# A helical minibinder against a peptide ABC transporter substrate-binding protein

The binder covers a mostly helical surface on its target, a peptide ABC transporter substrate-binding protein from Gammaproteobacteria. Leucines and a methionine form a nonpolar patch there, with charged and polar side chains around it and the target's N-terminus at one edge. Every structure and outcome described here is computed, and none has been measured.

Target sequence: MSSIPEKDWKLFRKLQNDLTAKACELIFVKVDELAKNRAGSEHTSYLELYGLIQDEDVKIAEMFNNPTRNNVLLKLVALKSYGVFTDDQFQMFSQETQDRVDSMLELRC

Starting binder sequence: PSEEEEEEFEEEIRKVGQVIKDLSNITKNSIKERIAAGDNSDELRRLIRILRILYRTLRILRRIPGPTPHNRRVLRFLKRILLPILEILLRIL

Predicted starting complex, target first:
């Protein structure tokens, strides 16, 4: 059973590698910033880096680990919340799927 | 409450109802898949508990008649506390 239309599931599968690369690039931007500001606080910066990677890996898993037709709606919510979709990419999904993702995100506002 | 306030409240009810239905369908399908795979784990029991909560929540939501202060508090609890927690649990199960 699918949580979204089959065409949207296939679109998600097509986009996965690009979205993974984007998420990882955003993480490296944060790593670069931590590394740049380490002087005078190297141990604290190391601990922050360790925490950053651990926290971001949880989010990576939520977005990309073990996607199924059943759970993919939740994957899309995680991806939208993280901010890796361009507007164009999100708009490629059916309006039904966009509305359901947006409704789940609106709960937290 | 104004007519605009009632319409906004009814729209919120519809959106929350749709979220509950989506989470319920995901949970129900996860339960079916695990049973078919012969799973008898604690994760299966957690899914069954989540589904019971979702069905009970849907019944509560359907009985909210209008935007009284009490009903707004109930809706806020569902939106901001209960449903986000259940979504997070489903993400890891």
């Amino acid at each position: 059973m699918s949580s979204i239309p089959e065409k949207d599931w296939k679109l998600f599968r097509k986009l996965q590698n690009d979205l993974t690369a984007k998420a990882c690039e955003l993480i490296f931007v944060k790593v670069d910033e931590l590394a740049k500001n380490r002087a005078g606080s190297e141990h604290t910066s190391y601990l922050e880096l360790y925490g950053l990677i651990q926290d971001e890996d949880v989010k990576i898993a939520e977005m990309f680990n073990n996607p199924t037709r059943n759970n993919v709606l939740l994957k899309l919510v995680a991806l939208k919340s993280y901010g890796v979709f361009t507007d164009d990419q999100f708009q490629m999904f059916s309006q039904e799927t966009q509305d359901r993702v947006d409704s789940m995100l609106e709960l937290r506002c | 409450p104004s007519e605009e306030e009632e319409e906004e409240f009814e729209e919120e009810i519809r959106k929350v109802g749709q979220v509950i239905k989506d989470l319920s369908n995901i949970t129900k399908n996860s339960i079916k898949e695990r049973i078919a795979a012969g799973d008898n784990s604690d994760e299966l029991r957690r899914l069954i508990r989540i589904l019971r909560i979702l069905y009970r929540t849907l019944r509560i939501l359907r009985r909210i008649p209008g935007p009284t202060p009490h009903n707004r508090r109930v809706l806020r609890f569902l939106k901001r506390i209960l449903l986000p927690i259940l979504e997070i649990l489903l993400r890891i199960l």

The 93-residue binder meets this surface with helices 1 and 3. On helix 1, Val19, Leu23 and Ile26 lie across the target's Leu73, Leu74, Met104 and Leu107, while Lys15 and Asp22 form salt bridges with the target's Glu106 and Arg100. On helix 3, Lys79 and Leu83 rest on target Leu107, and Glu87 and Arg91 pair with the target's Arg108 and Glu62. Each design is compared with the parent sequence, meaning the best one so far.

## The middle of helix 1 and the edges of the interface

L23H and N25H, made together in helix 1, are predicted to be very harmful. In the parent sequence, Leu23 sits against target Met104 and Asn25 only grazes target Asn70. With both histidines, the binder has no reliable placement on the target. A polar ring in place of a leucine facing nonpolar surface is the likelier cause, but this design cannot separate the two mutations.

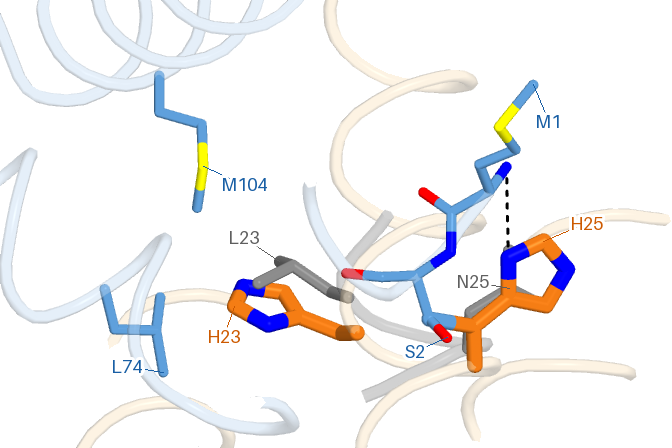
The binder's L23H and N25H mutations are shown with target Met1, Ser2, Leu74 and Met104, with old side chains in gray, new ones in orange and target residues in blue. In every panel, a dashed line is a polar contact in that particular model; the description keeps to bonds found in a majority of the models.

L90I, near the end of helix 3, is predicted to be helpful, and this design becomes the parent sequence. Leucine and isoleucine both just brush target Leu74. The visible change is next door, where binder Arg91 gives up its salt bridge with target Glu62 and gains a hydrogen bond to the backbone of Leu74. Branching closer to the main chain may alter how this end of the helix settles, though the contacts at position 90 do not explain the gain.

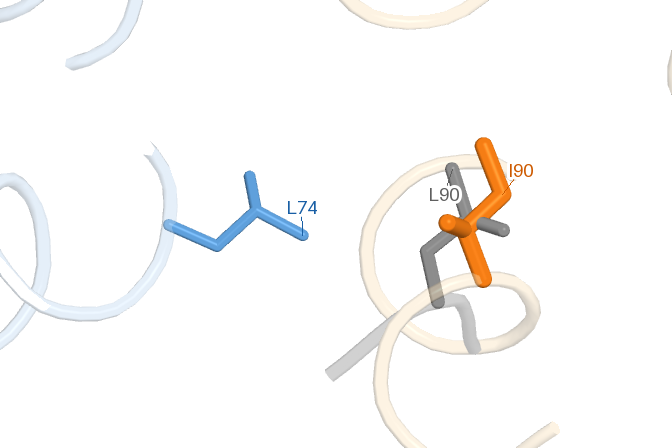
The binder's L90I mutation is shown beside target Leu74.

Toward the end of helix 1, E33R is predicted to do substantial harm. Glu33 has only a glancing contact with target Asn70, as does the arginine, yet the binder shifts on the target and its Glu87 comes away from target Met104. Reversing the charge may disturb electrostatics within the binder or across the interface, but the local contacts offer no clear reason.

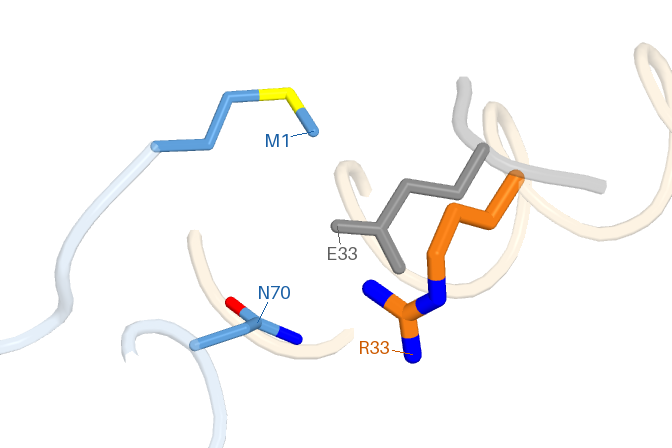
E33R on the binder is shown with target Met1 and Asn70.

R91E, on helix 3, is predicted to be harmful. Arg91 lies against target Leu74 and donates a hydrogen bond to its backbone, whereas glutamate keeps only the packing. The mutation also puts a negative charge in the neighborhood of target Glu62, so repulsion is a plausible contributor.

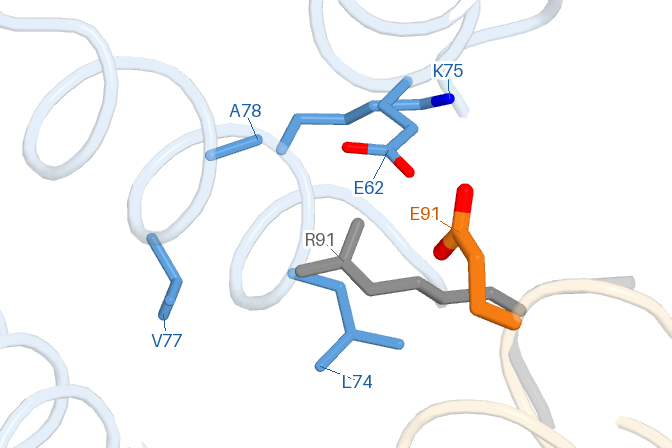
The binder's R91E mutation is shown among target Glu62, Leu74, Lys75, Val77 and Ala78.

## Along helix 1 and at the tip of helix 3

K15H, in helix 1, is predicted to be strongly harmful. Lys15 forms a salt bridge with target Glu106, and with histidine there the prediction no longer settles on a convincing complex. Histidine is shorter and mostly uncharged at neutral pH, so it probably lacks both the reach and the charge for that pairing.

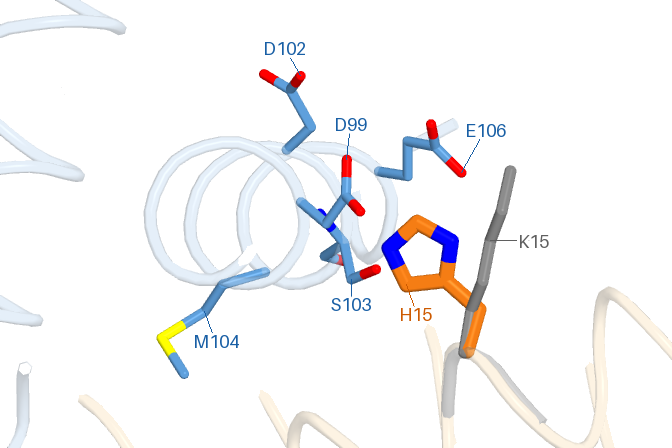
K15H is shown with the variant laid onto the parent's pose, near target Asp99, Asp102, Ser103, Met104 and Glu106.

Combining K15A with I26V on the same helix is also predicted to be very harmful, and leaves no dependable binding arrangement. Alanine cannot make the salt bridge to target Glu106. Valine trims a carbon from Ile26, which in the parent nestles among target Ser3, Leu73 and Leu74. The result fits a need for Lys15, although either mutation or both could be responsible.

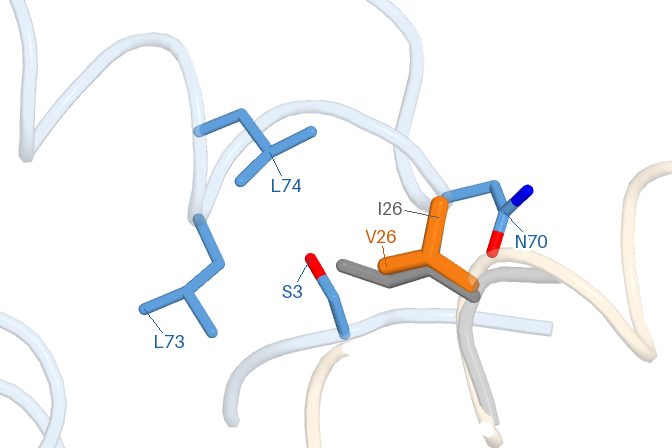
I26V is shown with the variant superimposed on the parent's pose, beside target Ser3, Asn70, Leu73 and Leu74.

On helix 3, R91K is predicted to be harmless but no improvement, so the parent sequence keeps arginine. Lysine still leans on target Leu74, but it drops the backbone hydrogen bond and sits near the like charge of target Arg108. Binder Ile26 also loses contact with target Leu73. Since lysine and glutamate both lack the hydrogen bond and only glutamate fares worse, charge looks like the better explanation for R91E.

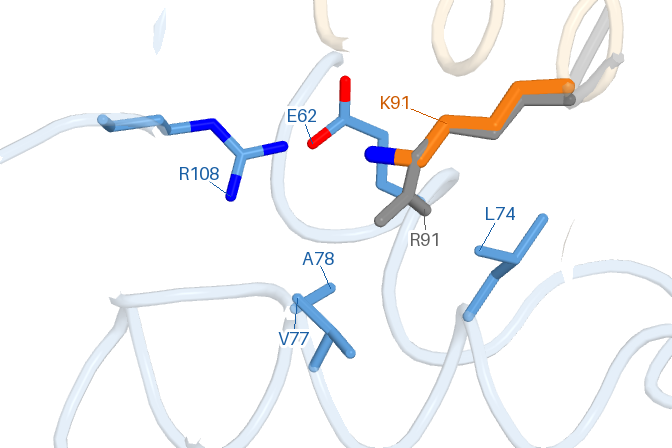
The binder's R91K mutation is shown with target Glu62, Leu74, Val77, Ala78 and Arg108.

V19F, in helix 1, is predicted to be severely harmful. Val19 fits against target Ser103, Met104 and Leu107, while the phenylalanine design cannot be placed with confidence. Both side chains are nonpolar, which points to size and shape: the helices probably approach too closely here to admit an aromatic ring.

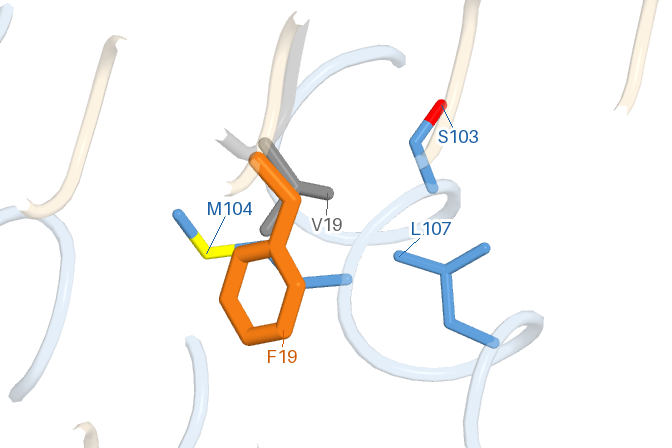
V19F on the binder is shown against target Ser103, Met104 and Leu107.

A design pairing S30D in helix 1 with R91K in helix 3 is predicted to be neutral, and neither mutation is kept. Ser30 hydrogen-bonds to target Asn70, which aspartate hardly reaches. Lys91 again rests on target Leu74 without bonding to its backbone. Because R91K alone changes little, the serine's hydrogen bond appears dispensable too.

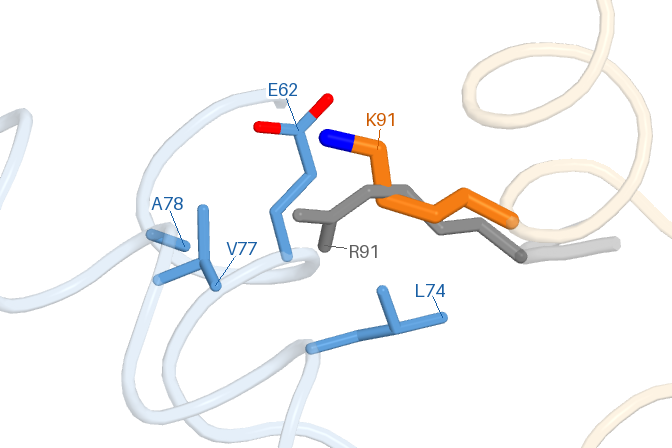
R91K on the binder is shown beside target Glu62, Leu74, Val77 and Ala78.

For I26H, in helix 1, the predicted effect is very harmful. Ile26 contacts target Ser3, Leu73 and Leu74 and makes a backbone hydrogen bond with target Asn70, but no trustworthy complex emerges with histidine. A flat, polar ring is probably a poor substitute for a branched hydrocarbon against those leucines.

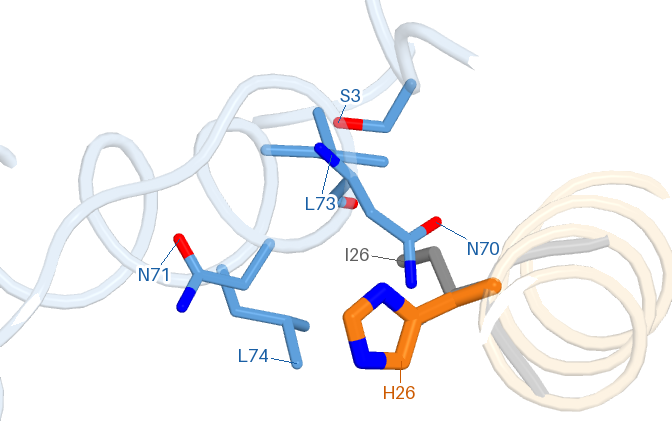
I26H is shown with the variant overlaid on the parent's pose, among target Ser3, Asn70, Asn71, Leu73 and Leu74.

## Facing the target's C-terminal helix

D22L in helix 1 and R80A in helix 3 are together predicted to be very helpful, and both join L90I in the parent sequence. Asp22 lies against target Leu73 and Arg100 and forms a salt bridge with the arginine. Leucine gives up that bridge, keeps the packing and extends it to target Met104. Arg80 only skims target Leu107 and Cys109, and alanine makes no lasting contact.

The surroundings adjust as well. Binder Asn29, Leu82 and Leu83 gain packing against target Asn70, Leu107 and Arg108, respectively. Binder Glu87 leaves target Leu74 and Met104, and Arg91 loses its hydrogen bond to the target backbone. Fuller coverage of the nonpolar patch by Leu22 is an attractive explanation, but removing a positive charge near the helix bearing target Arg108 could also help, and neither mutation is tested alone.

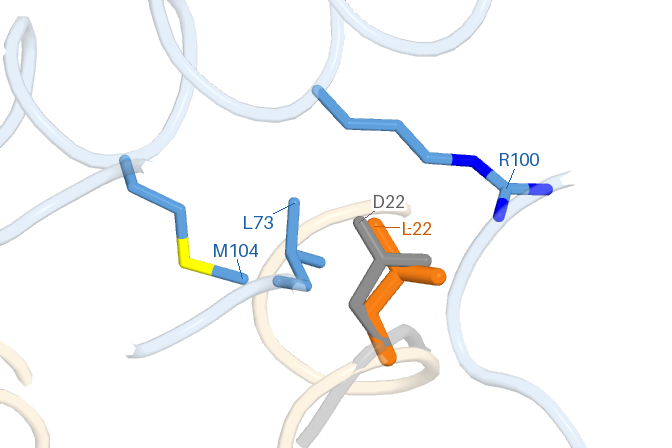
The binder's D22L mutation is shown with target Leu73, Arg100 and Met104.

L83F, on helix 3, is predicted to be harmless, with no gain to carry forward. Leu83 rests on target Arg108, and phenylalanine reaches target Leu107 as well. Binder Leu86 loses its own contact with Leu107, however, so the larger ring may simply take over surface that was already covered.

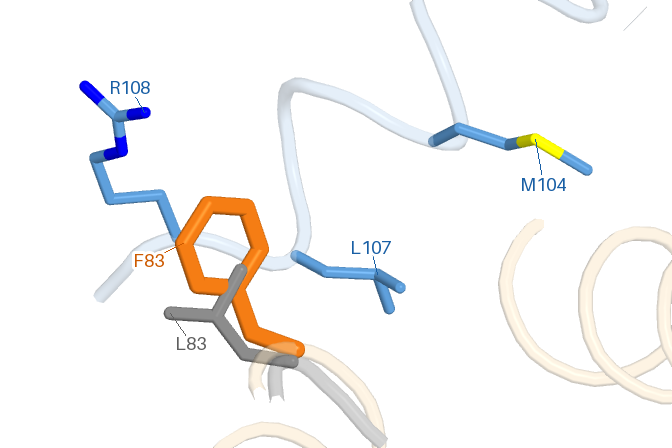
L83F on the binder is shown near target Met104, Leu107 and Arg108.

In helix 1, L23F is predicted to be harmful. Leu23 contacts target Met104, while phenylalanine spans Met104 and Leu107, and binder Leu89 gains contact with target Leu74. In exchange, binder Val19 comes off target Leu107, and Ile26 comes off target Ser3 and Leu73. The ring seems to make room for itself at the expense of its neighbors along the helix.

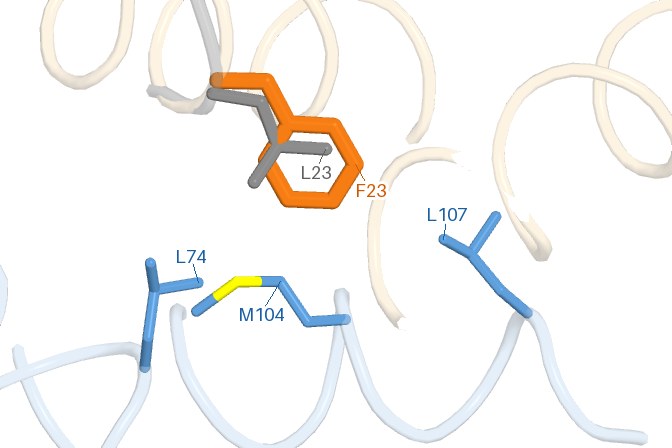
The binder's L23F mutation is shown with target Leu74, Met104 and Leu107.

## The polar rim and the patch beside it

S30E in helix 1 with E87R in helix 3 is predicted to make essentially no difference, and the parent sequence stays. Ser30 by now only brushes target Asn70, as does glutamate. At position 87, the salt bridge to target Arg108 is replaced by one to target Glu62, so having both charges within reach may accommodate the reversal. Binder Asn29 and Leu86 lose their packing against target Asn70 and Leu107, with no evident net cost.

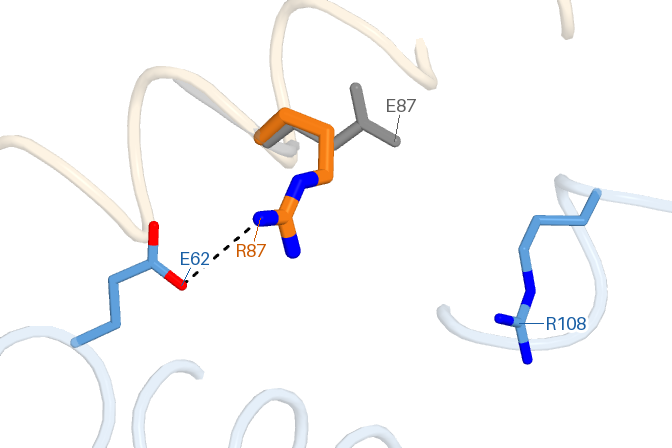
E87R on the binder is shown with target Glu62 and Arg108.

L23M, in helix 1, is predicted to be harmless, though it brings no benefit and is not kept. Methionine touches target Met104 more lightly than leucine does, so close packing on that residue is apparently not essential here. Set beside the phenylalanine design and the double histidine design, this suggests that position 23 suits a nonpolar, nonaromatic side chain that leaves its neighbors undisturbed.

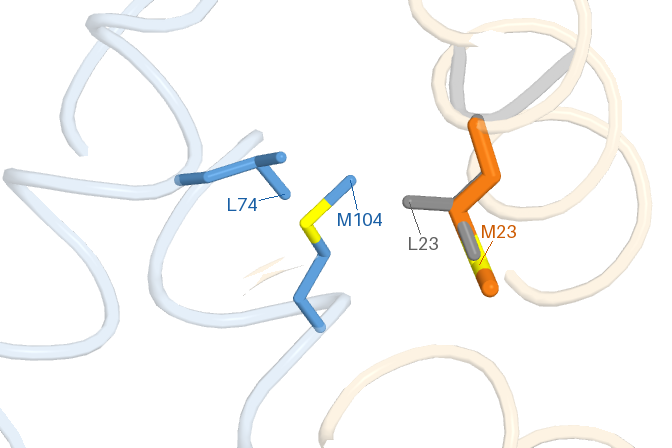
The binder's L23M mutation is shown beside target Leu74 and Met104.

The predicted effect of E87G, in helix 3, is neutral, and glutamate remains in the parent sequence. Glycine loses the salt bridge to target Arg108 and makes no persistent contact of its own, while binder Leu86 slips off target Leu107. That bridge evidently contributes little, as is common for charge pairs that must compete with water.

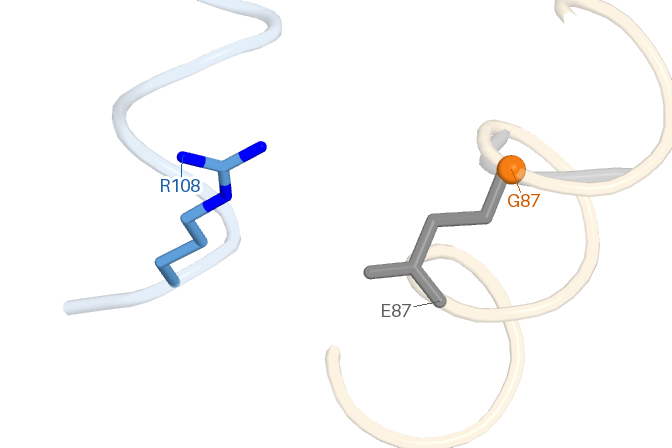
E87G on the binder is shown near target Arg108.

## The whole interface

The best design carries D22L, R80A and L90I, and is predicted to be a large improvement on the starting binder, with a confidently modelled interface.

Final binder sequence: PSEEEEEEFEEEIRKVGQVIKLLSNITKNSIKERIAAGDNSDELRRLIRILRILYRTLRILRRIPGPTPHNRRVLRFLKAILLPILEILIRIL

Its Val19, Leu22, Leu23 and Ile26 form a nonpolar stripe along helix 1, flanked by Lys15 on target Glu106 and Asn29 on target Met1 and Asn70. From helix 3, Leu82, Leu83 and Leu86 together cover target Met104, Leu107 and Arg108, and Ile90 now sits against target Glu62, Leu74 and Val77. The binder's terminal Leu93 lies on target Leu74 and makes a backbone hydrogen bond with target Asn71.

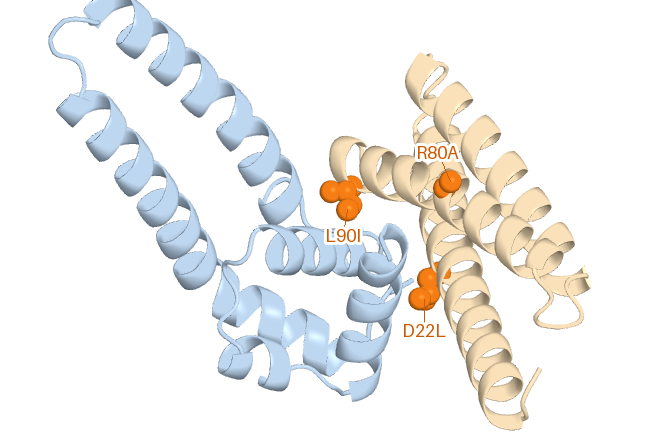
The whole final complex is shown with the target in pale blue, the binder in pale orange and the side chains that differ from the start as orange spheres.

For this target, the predictions favor a binder that covers the nonpolar patch with closely fitting aliphatic side chains. On binder helix 1, that means a compact valine at 19, leucine or methionine at 23 and isoleucine at 26, with lysine at 15 to meet target Glu106. They also favor leucine at 22 together with alanine at 80, and isoleucine over leucine at 90. Binder position 91 accepts either arginine or lysine, while 30, 83 and 87 tolerate the substitutions tried. The changes to avoid, by these predictions, are bulky rings at 19 or 23, histidine at 15 or within the nonpolar stripe, and charge reversals at 33 or 91.